Target, carrier domain-containing protein from Streptomyces (possibly one domain of it): MTPPQSLDDDAGDIMATQLAQAWHMTFGTPPDESSNFYEAGGQSIDAARMASAAAQSLPQVEDLDAHLMTSLLNEERWADVVRSGREFIAQSPRDPDLGTAG
Starting binder, a nanobody, numbered like the target straight along its chain: QVQLQESGGGLVQAGGSLRLSCAASGIDHPIHVMAWYRQTPGKQRERIAIIFVEDFFKYVDSVKGRFTISRDDAKNTMYLQMNSLIPEDTAVYYCNLVIPIGRRPPKFWGRGTQVTVSS

In silico complex, binder last:
């Protein structure tokens, strides 16, 4: 059986894609690795809306919306926002696909 | 040193109302996210309402239309107005605050306040 990383990688990929789409819709351009939320013109309401939109695709990851909002407000670079989101997902207590192996 | 102080829990008959308060002290940052969670014995803690910034709120479906989250920034106090209570709302209610600083943002929890809805 493959390790749980492939499930977490899938969720992380969905999160990153959805958050990038929210970024694009908010600021008019896609993010790159060095994109900074405040330099793009972001306000705290933008971070809340973007985080909420991205988290809707992963309702099983509790509190992902609050985490992503916090990351957008605090991380210097887009790459760091994405990495933080992937770490949060990997540390989430629930992984529904692990239960099917038992 | 953020501290959260909850009040307003108690026993109420079905159909009744309660207002929970969460007074926050020691906040040293202009942006903070606050939420109400609840937990019944043997179940996982559930976030039921969150206030992000300004007037951006979210609720779980089971409380939507009955519960209202609000915040008085002058008093650093969050409220949960609970109307049309049903026995399924019986739980310990917890206040949560997150300060969005750093890679591991600090999270703070109140001690919880019991709400019991009798039929």
């Amino acid at each position: 059986m493959t390790p749980p990383q492939s499930l977490d990688d899938d969720a992380g990929d969905i999160m990153a894609t959805q958050l990038a789409q929210a970024w694009h819709m908010t600021f008019g351009t896609p993010p790159d690795e060095s994109s900074n939320f405040y330099e793009a013109g972001g306000q705290s309401i933008d971070a809340a809306r973007m985080a909420s939109a991205a988290a809707q695709s992963l309702p099983q990851v509790e509190d992902l919306d609050a985490h992503l909002m916090t990351s957008l407000l605090n991380e210097e670079r887009w790459a760091d926002v994405v990495r933080s989101g992937r770490e949060f997902i990997a540390q989430s207590p629930r992984d529904p696909d692990l239960g099917t192996a038992g | 040193q953020v501290q959260l102080q909850e009040s307003g829990g108690g026993l109420v008959q079905a159909g009744g109302s309660l207002r929970l308060s969460c007074a926050a002290s020691g906040i040293d940052h202009p942006i903070h996210v606050m939420a109400w969670y609840r937990q019944t014995p043997g179940k996982q803690r559930e976030r039921i309402a969150i206030i992000f910034v300004e007037d951006f709120f979210k609720y779980v479906d089971s409380v939507k239309g009955r519960f209202t989250i609000s915040r008085d920034d002058a008093k650093n106090t969050m409220y949960l107005q609970m109307n049309s209570l049903i026995p399924e709302d019986t739980a310990v209610y917890y206040c949560n605050l997150v300060i969005p600083i750093g890679r591991r943002p600090p999270k703070f929890w109140g001690r919880g306040t019991q709400v019991t809805v009798s039929s």
Every structure and every effect on binding described here is a computational prediction; no experimental measurements were used.

Q: Step 1 makes a single substitution in CDR2 of the starting binder, F52L. In the model, F52 lies against A48, D65, A66 and M69 of the target. What happens when this aromatic ring gives way to a smaller, branched side chain?

A: The substitution is predicted to improve binding, so F52L is carried forward and the changed binder becomes the reference. L52 still rests on the target's A48, A66 and M69 but no longer on D65. Nearby, binder V53 gains contact with A48, while V33 loses M69. A likely reason is that leucine, being purely aliphatic, suits the greasy part of this patch and gives up only a neighbor that is charged.

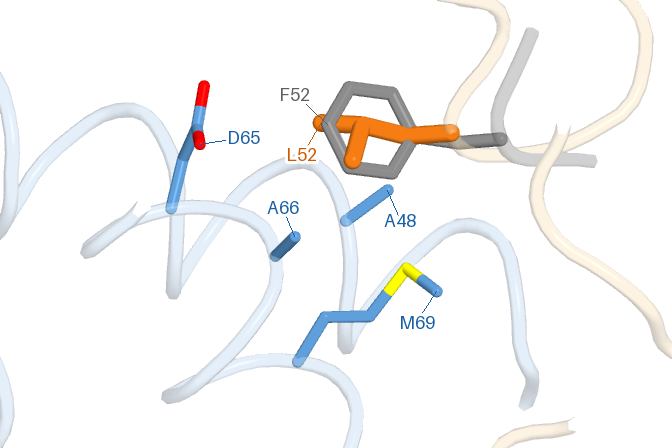
F52L in close-up, with the old side chain in gray, the new one in orange and the target's A48, D65, A66 and M69 in blue. Throughout, dashed lines are the polar contacts of just the one model drawn; the text follows the consensus of the predictions, so the two can differ.

Q: Step 2 joins F56W + P105N. F56, in CDR2, sits among the target's I45, A48, R49 and S52; P105, in CDR3, touches T70. Can the first site take a larger aromatic while the second takes a polar side chain?

A: A large predicted loss follows, and the reference is unchanged. The model settles on no reliable placement for the variant, so there are no new contacts to read. Tryptophan's extra bulk may be too much for the space F56 fills, but the two substitutions came together and the loss cannot be assigned to either.

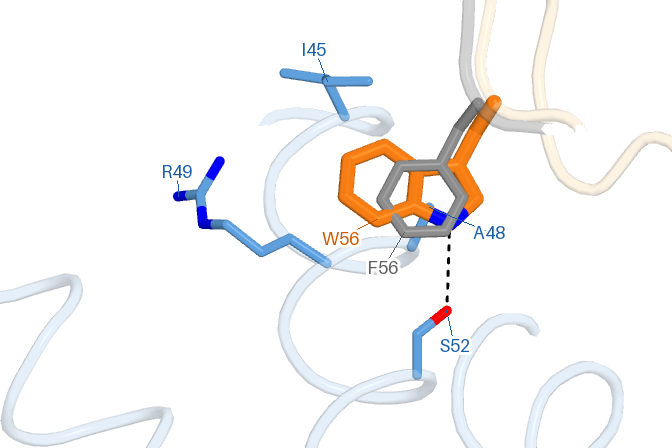
F56W in close-up, with the target's I45, A48, R49 and S52.

Q: Step 3 changes three CDR3 positions, G102R + R103G + K107T. G102 makes only slight contact with the target's T70 and N74, R103 lies near the target's R83, which is also positive, and K107 has no lasting contact. What does moving the arginine along by one position do?

A: Together the three are predicted to improve binding, and all are kept in the new reference. R102 now lies along the target's N74 and E75 and forms a salt bridge with E75. G103 and T107 make no steady contact, and binder P105 loses its hold on T70. Opposite charges meeting at E75 probably help, though the step does not show how much each substitution contributes.

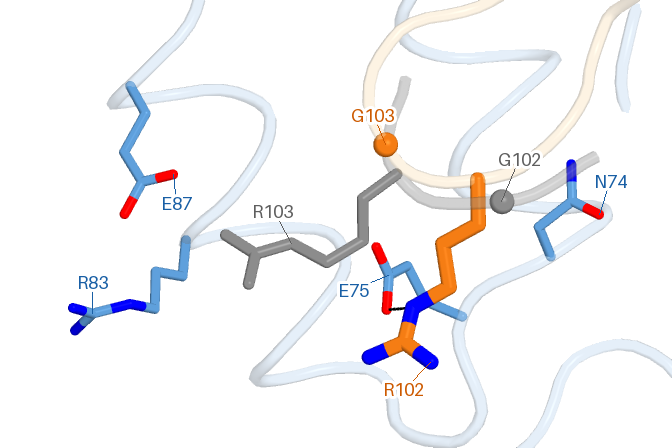
G102R and R103G in close-up, with the target's N74, E75, R83 and E87.

Q: Step 4 tries P100I + R104V + P105S, again in CDR3. P100 rests on the target's T70 and makes a backbone hydrogen bond to N74, R104 has no steady contact, and P105 only grazes T70. Is the loop better off without its two prolines?

A: Binding is predicted to be impaired, and the reference stands. I100 shifts to the target's L73, with neither the T70 contact nor the backbone hydrogen bond to N74. V104 just reaches N74, and S105 gains a hydrogen bond to it. Elsewhere, binder R102 no longer lies against N74 and E75, and K58 trades its packing on S52 for packing on D65. One new polar contact seems not to repay what the loop gives up, but the three effects cannot be separated.

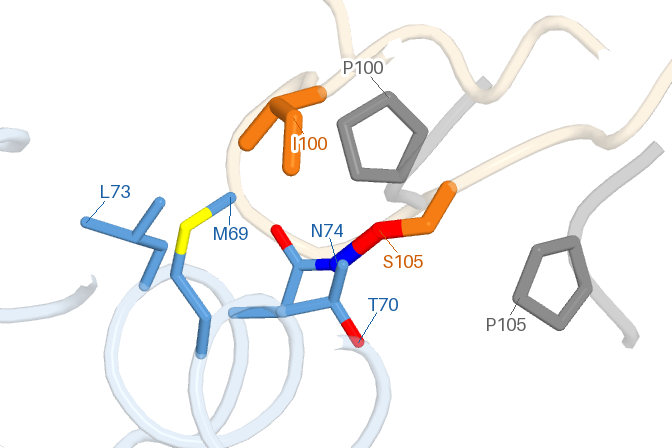
P100I and P105S in close-up, with the target's M69, T70, L73 and N74.

Q: Step 5 isolates one CDR3 position with R104S. In the reference, R104 has no steady contact with the target. Does removing its positive charge matter?

A: Hardly at all: predicted binding is about the same, and the reference keeps R104. S104 has no steady contact either. A side chain that touches nothing before or after the change would be expected to have little influence.

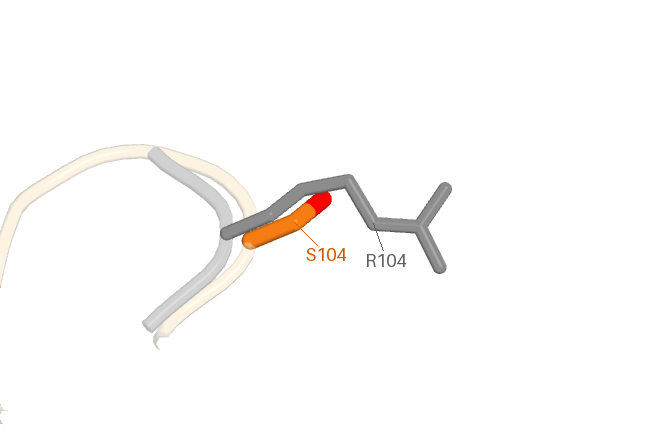
R104S in close-up, where no target residue is close enough to be drawn.

Q: Step 6 returns to CDR2 with L52F, restoring the starting residue in a binder whose CDR3 has since changed. L52 touches the target's A48, A66 and M69. Does the phenylalanine fit now?

A: The prediction is a large loss, and L52 stays in the reference. F52 contacts A48, D65 and M69, exchanging A66 for the charged D65. Binder V33 regains M69, but V53 loses A48, K58 loses its packing on S52, and R102 loses its packing on N74. This agrees with step 1: the larger ring appears to suit the site less well, and its neighbors lose contacts too.

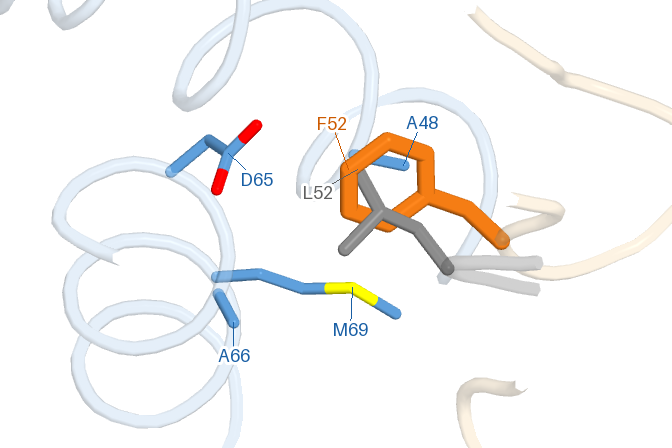
L52F in close-up, with the target's A48, D65, A66 and M69.

Q: Step 7 combines L52F + V53A in CDR2 with R102K in CDR3. L52 touches the target's A48, A66 and M69; V53 covers S44, I45 and A48; R102 packs on N74 and E75 and has a salt bridge with E75. Do the companions change the picture for phenylalanine?

A: The trio is predicted to impair binding, and none of it is carried forward. F52 again meets A48, D65 and M69. The small A53 keeps only a light touch on I45, and K102 packs on N74 and bonds to it through its backbone, without the salt bridge to E75. Binder I31, V33 and P100 pick up contacts with S44, M69 and L73. L52F alone was already costly, so the shares of V53A and R102K remain unknown.

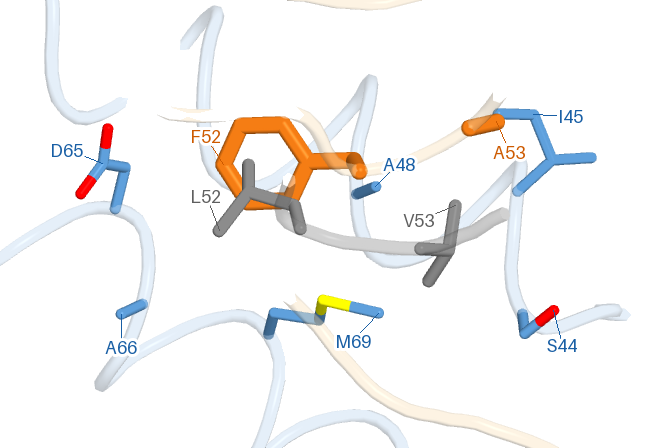
L52F and V53A in close-up, with the target's S44, I45, A48, D65, A66 and M69.

Q: Step 8 tests F56L alone. In CDR2, F56 contacts the target's I45, A48, R49 and S52. Can leucine, which serves at position 52, serve here as well?

A: It is predicted to impair binding severely, and F56 remains in the reference. L56 keeps A48 and R49 but loses I45 and S52. Binder L52 also loses A48 and R102 loses its packing on E75, while V33 gains M69. Leucine is smaller and has no aromatic ring, so it probably fills less of this site.

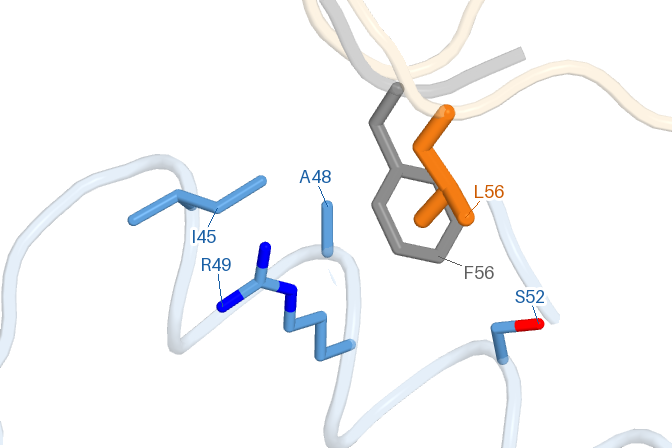
F56L in close-up, with the target's I45, A48, R49 and S52.

Q: Step 9 trims position 52 with L52V. The leucine lies on the target's A48, A66 and M69. Is a shorter aliphatic side chain enough?

A: Evidently not, as far as the model can tell: a large loss is predicted, and the reference is unchanged. No dependable placement emerges, so the contacts cannot explain the result. Valine keeps the greasy character but is smaller, which hints that size matters here as well as polarity.

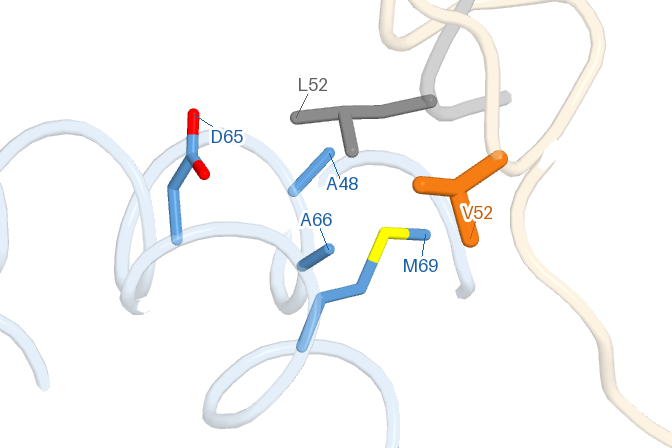
L52V in close-up, with the target's A48, D65, A66 and M69.

Q: Step 10 places two polar residues in CDR3, V98R + I101N. V98 has no steady contact with the target, and I101 only brushes T70 and N74. What might an arginine and an asparagine find there?

A: This pair is predicted to improve binding, and both substitutions join the reference. R98 packs on the target's D63 and forms a salt bridge with it, while N101 lightly touches H67. The binder also shifts, bringing I31 of CDR1 onto T70, L73 and N74. In exchange, K58 loses its packing on S52, P100 its backbone hydrogen bond to N74, and R102 its packing on N74. The new charge pairing at D63 is the likeliest help, though I101N was never tested apart from it.

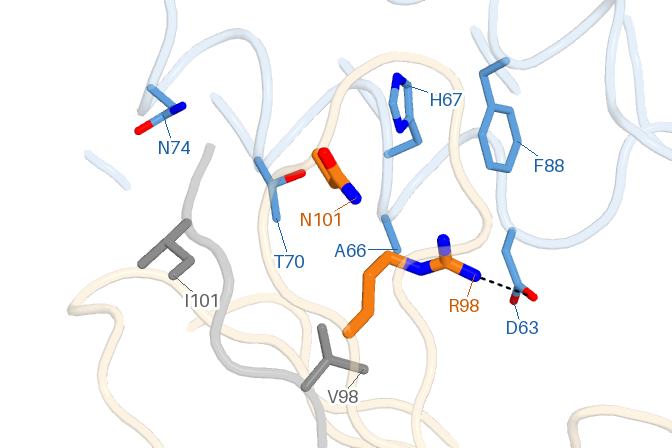
V98R and I101N in close-up, with the target's D63, A66, H67, T70, N74 and F88.

Q: Step 11 takes F56I + P100I + R104S. F56 contacts the target's I45, A48, R49 and S52, P100 contacts T70 and N74, and R104 now lightly touches Q91. How does the shifted binder respond?

A: Binding is predicted to be impaired, and the reference holds. I56 keeps I45 and A48 but not R49 or S52; I100 sits on T70 and L73; S104 touches nothing steadily. The pose moves, and binder I31 loses T70, L73 and N74, while V33, Y37 and R47 gain M69, D63 and E62. The smaller, non-aromatic I56 covers less of its site, but blame cannot be divided among the three.

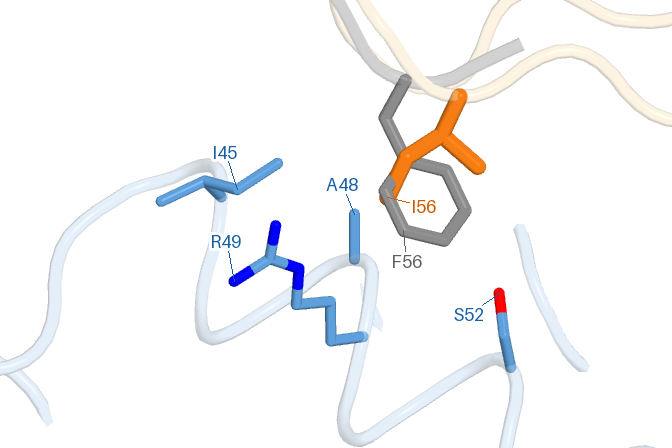
F56I in close-up, with the target's I45, A48, R49 and S52.

Q: Step 12 swaps greasy residues for greasy residues, I31L + L52I + F56L. I31 touches the target's T70, L73 and N74; L52 touches A48, A66 and M69; F56 touches I45, A48, R49 and S52. Is hydrophobic character alone sufficient?

A: The predicted loss is large, and all three substitutions are dropped. With no trustworthy placement for the variant, its contacts offer no explanation. F56L was very costly by itself in an earlier reference and may weigh heavily here, but this step cannot confirm it. Side-chain shape and size, not just greasiness, seem to count.

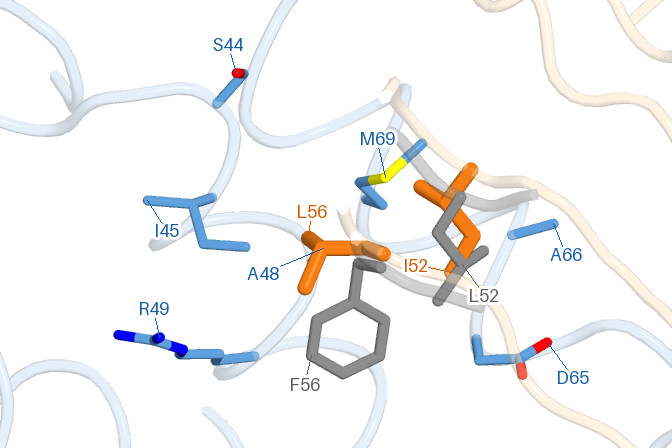
F56L and L52I in close-up, the variant laid onto the earlier design's pose, with the target's S44, I45, A48, R49, D65, A66 and M69.

Q: Step 13 combines M34T in CDR1 with F56I + R104S. M34 has no steady contact with the target, F56 holds I45, A48, R49 and S52, and R104 slightly touches Q91. What does isoleucine do at 56 when P100 is left in place?

A: The combination is predicted to impair binding, so the reference does not change. I56 again keeps I45 and A48 and loses R49 and S52, while T34 and S104 have no steady contacts. In the shifted pose, binder I31 gives up T70 and N74 for S44, and P100 loses N74; V33 gains M69 and Y37 packs on D63. The reduced coverage by I56 is a plausible contributor, not an isolated cause.

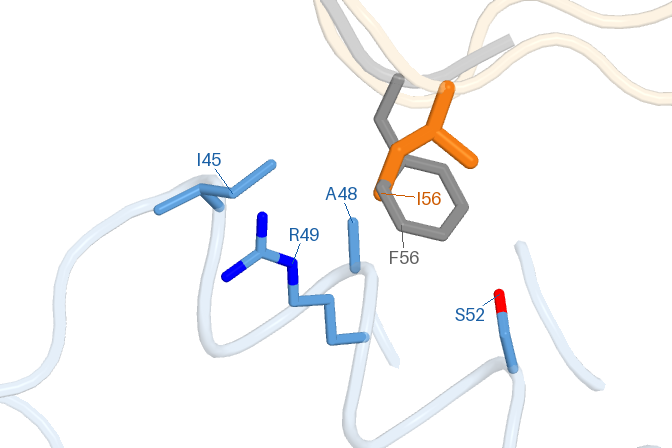
F56I in close-up, with the target's I45, A48, R49 and S52.

Q: Step 14 puts two serines side by side in CDR3, R104S + P105S. R104 touches the target's Q91 only slightly, and P105 has no steady contact. Can small polar residues add something here?

A: They do add hydrogen bonds, yet the pair is predicted to impair binding and is not kept. S105 bonds to the target's T70, and in the shifted pose the backbones of binder N101 and G103 bond to N74 and E75. Against that, I31 loses T70 and N74, and R98 loses its packing on D63. The lost contacts may outweigh the new bonds, but the contacts alone do not settle it.

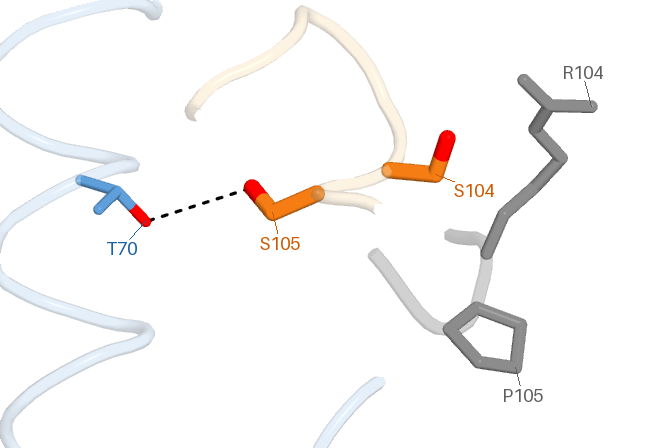
P105S and R104S in close-up, the old binder laid onto the new pose, with the target's T70.

Q: Step 15 brings polar side chains to the center, with V33S in CDR1, L52H in CDR2 and R104T in CDR3. V33 lightly touches the target's A66, M69 and T70; L52 rests on A48, A66 and M69; R104 grazes Q91. Will the patch accept them?

A: A large loss is predicted, and the reference survives intact. The model finds no convincing placement, so no new contacts can be described. Polar histidine and serine are a poor match for a surface rich in alanine and methionine, which may explain the result, although the three were not tried separately.

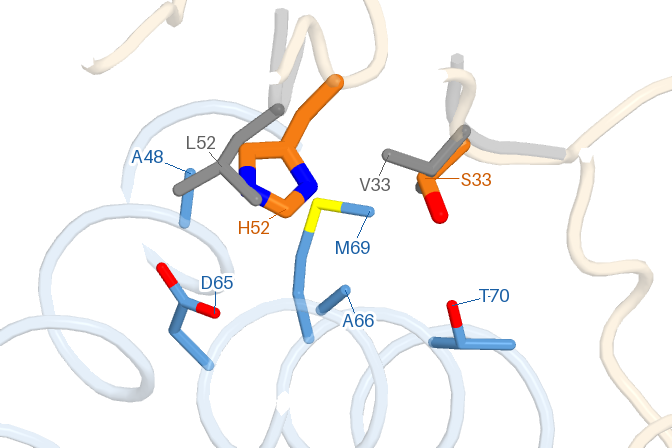
L52H and V33S in close-up, with the target's A48, D65, A66, M69 and T70.

Q: Step 16 pairs P100I + R104S, leaving F56 alone this time. P100 contacts the target's T70 and N74, and R104 slightly touches Q91. Is isoleucine tolerated at 100 now?

A: The pair is predicted to impair binding, and neither substitution is adopted. I100 moves to the target's L73, and S104 has no steady contact. The pose shifts: binder I31 loses T70, L73 and N74, while Y37 packs on D63, K58 on S52, and the backbone of N101 bonds to N74. Isoleucine is greasy like proline, so polarity does not explain the result; the loss of I31's contacts may.

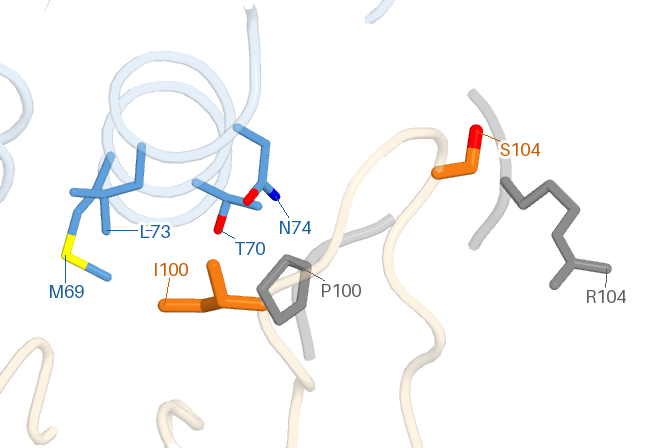
P100I and R104S in close-up, the old binder laid onto the new pose, with the target's M69, T70, L73 and N74.

The best design is therefore the reference from step 10, carrying F52L, V98R, I101N, G102R, R103G and K107T. Its predicted gain over the starting binder is large.
Final binder: QVQLQESGGGLVQAGGSLRLSCAASGIDHPIHVMAWYRQTPGKQRERIAIILVEDFFKYVDSVKGRFTISRDDAKNTMYLQMNSLIPEDTAVYYCNLRIPNRGRPPTFWGRGTQVTVSS

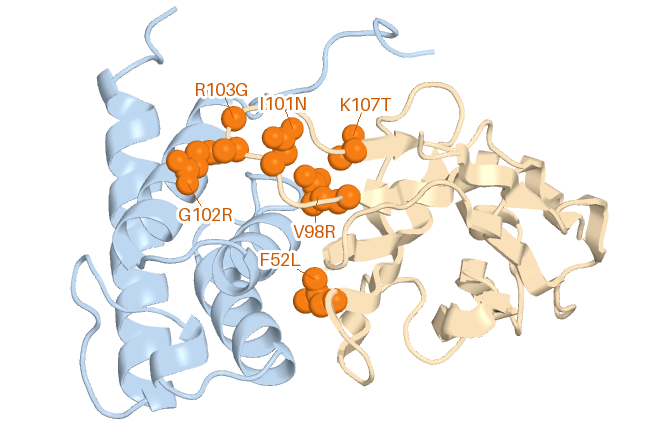
The whole final complex, with the target in pale blue, the binder in pale orange and the side chains that differ from the start as orange spheres.

Q: What does this target want from a binder?

A: The predictions favor a greasy center with positive charges around it. At 52, leucine is the best side chain tried, resting on the target's A48, A66 and M69; phenylalanine and valine each do worse alone, and isoleucine and histidine appear only in losing combinations. At 56, they favor keeping phenylalanine against I45, A48, R49 and S52. Leucine fails there alone, while tryptophan and isoleucine fail in company.

Around that center, arginine suits position 98, facing D63, and position 102, facing E75, although each arrived with other substitutions. R102 also lies near the target's R83, so adding more positive charge there looks risky. Y37, R47 and K58, never changed, supply polar and charged contacts to D63, D65 and S52, and are sensible to keep.

I31, V53 and P100 complete the contact surface. Replacing P100 with isoleucine accompanies a loss every time, but never alone. Position 104 looks indifferent when changed by itself, though that was tested before the pose shifted. What the predictions advise against is a polar side chain at 52, a poorly fitting one at 52 or 56, and trading established contacts for a single new hydrogen bond.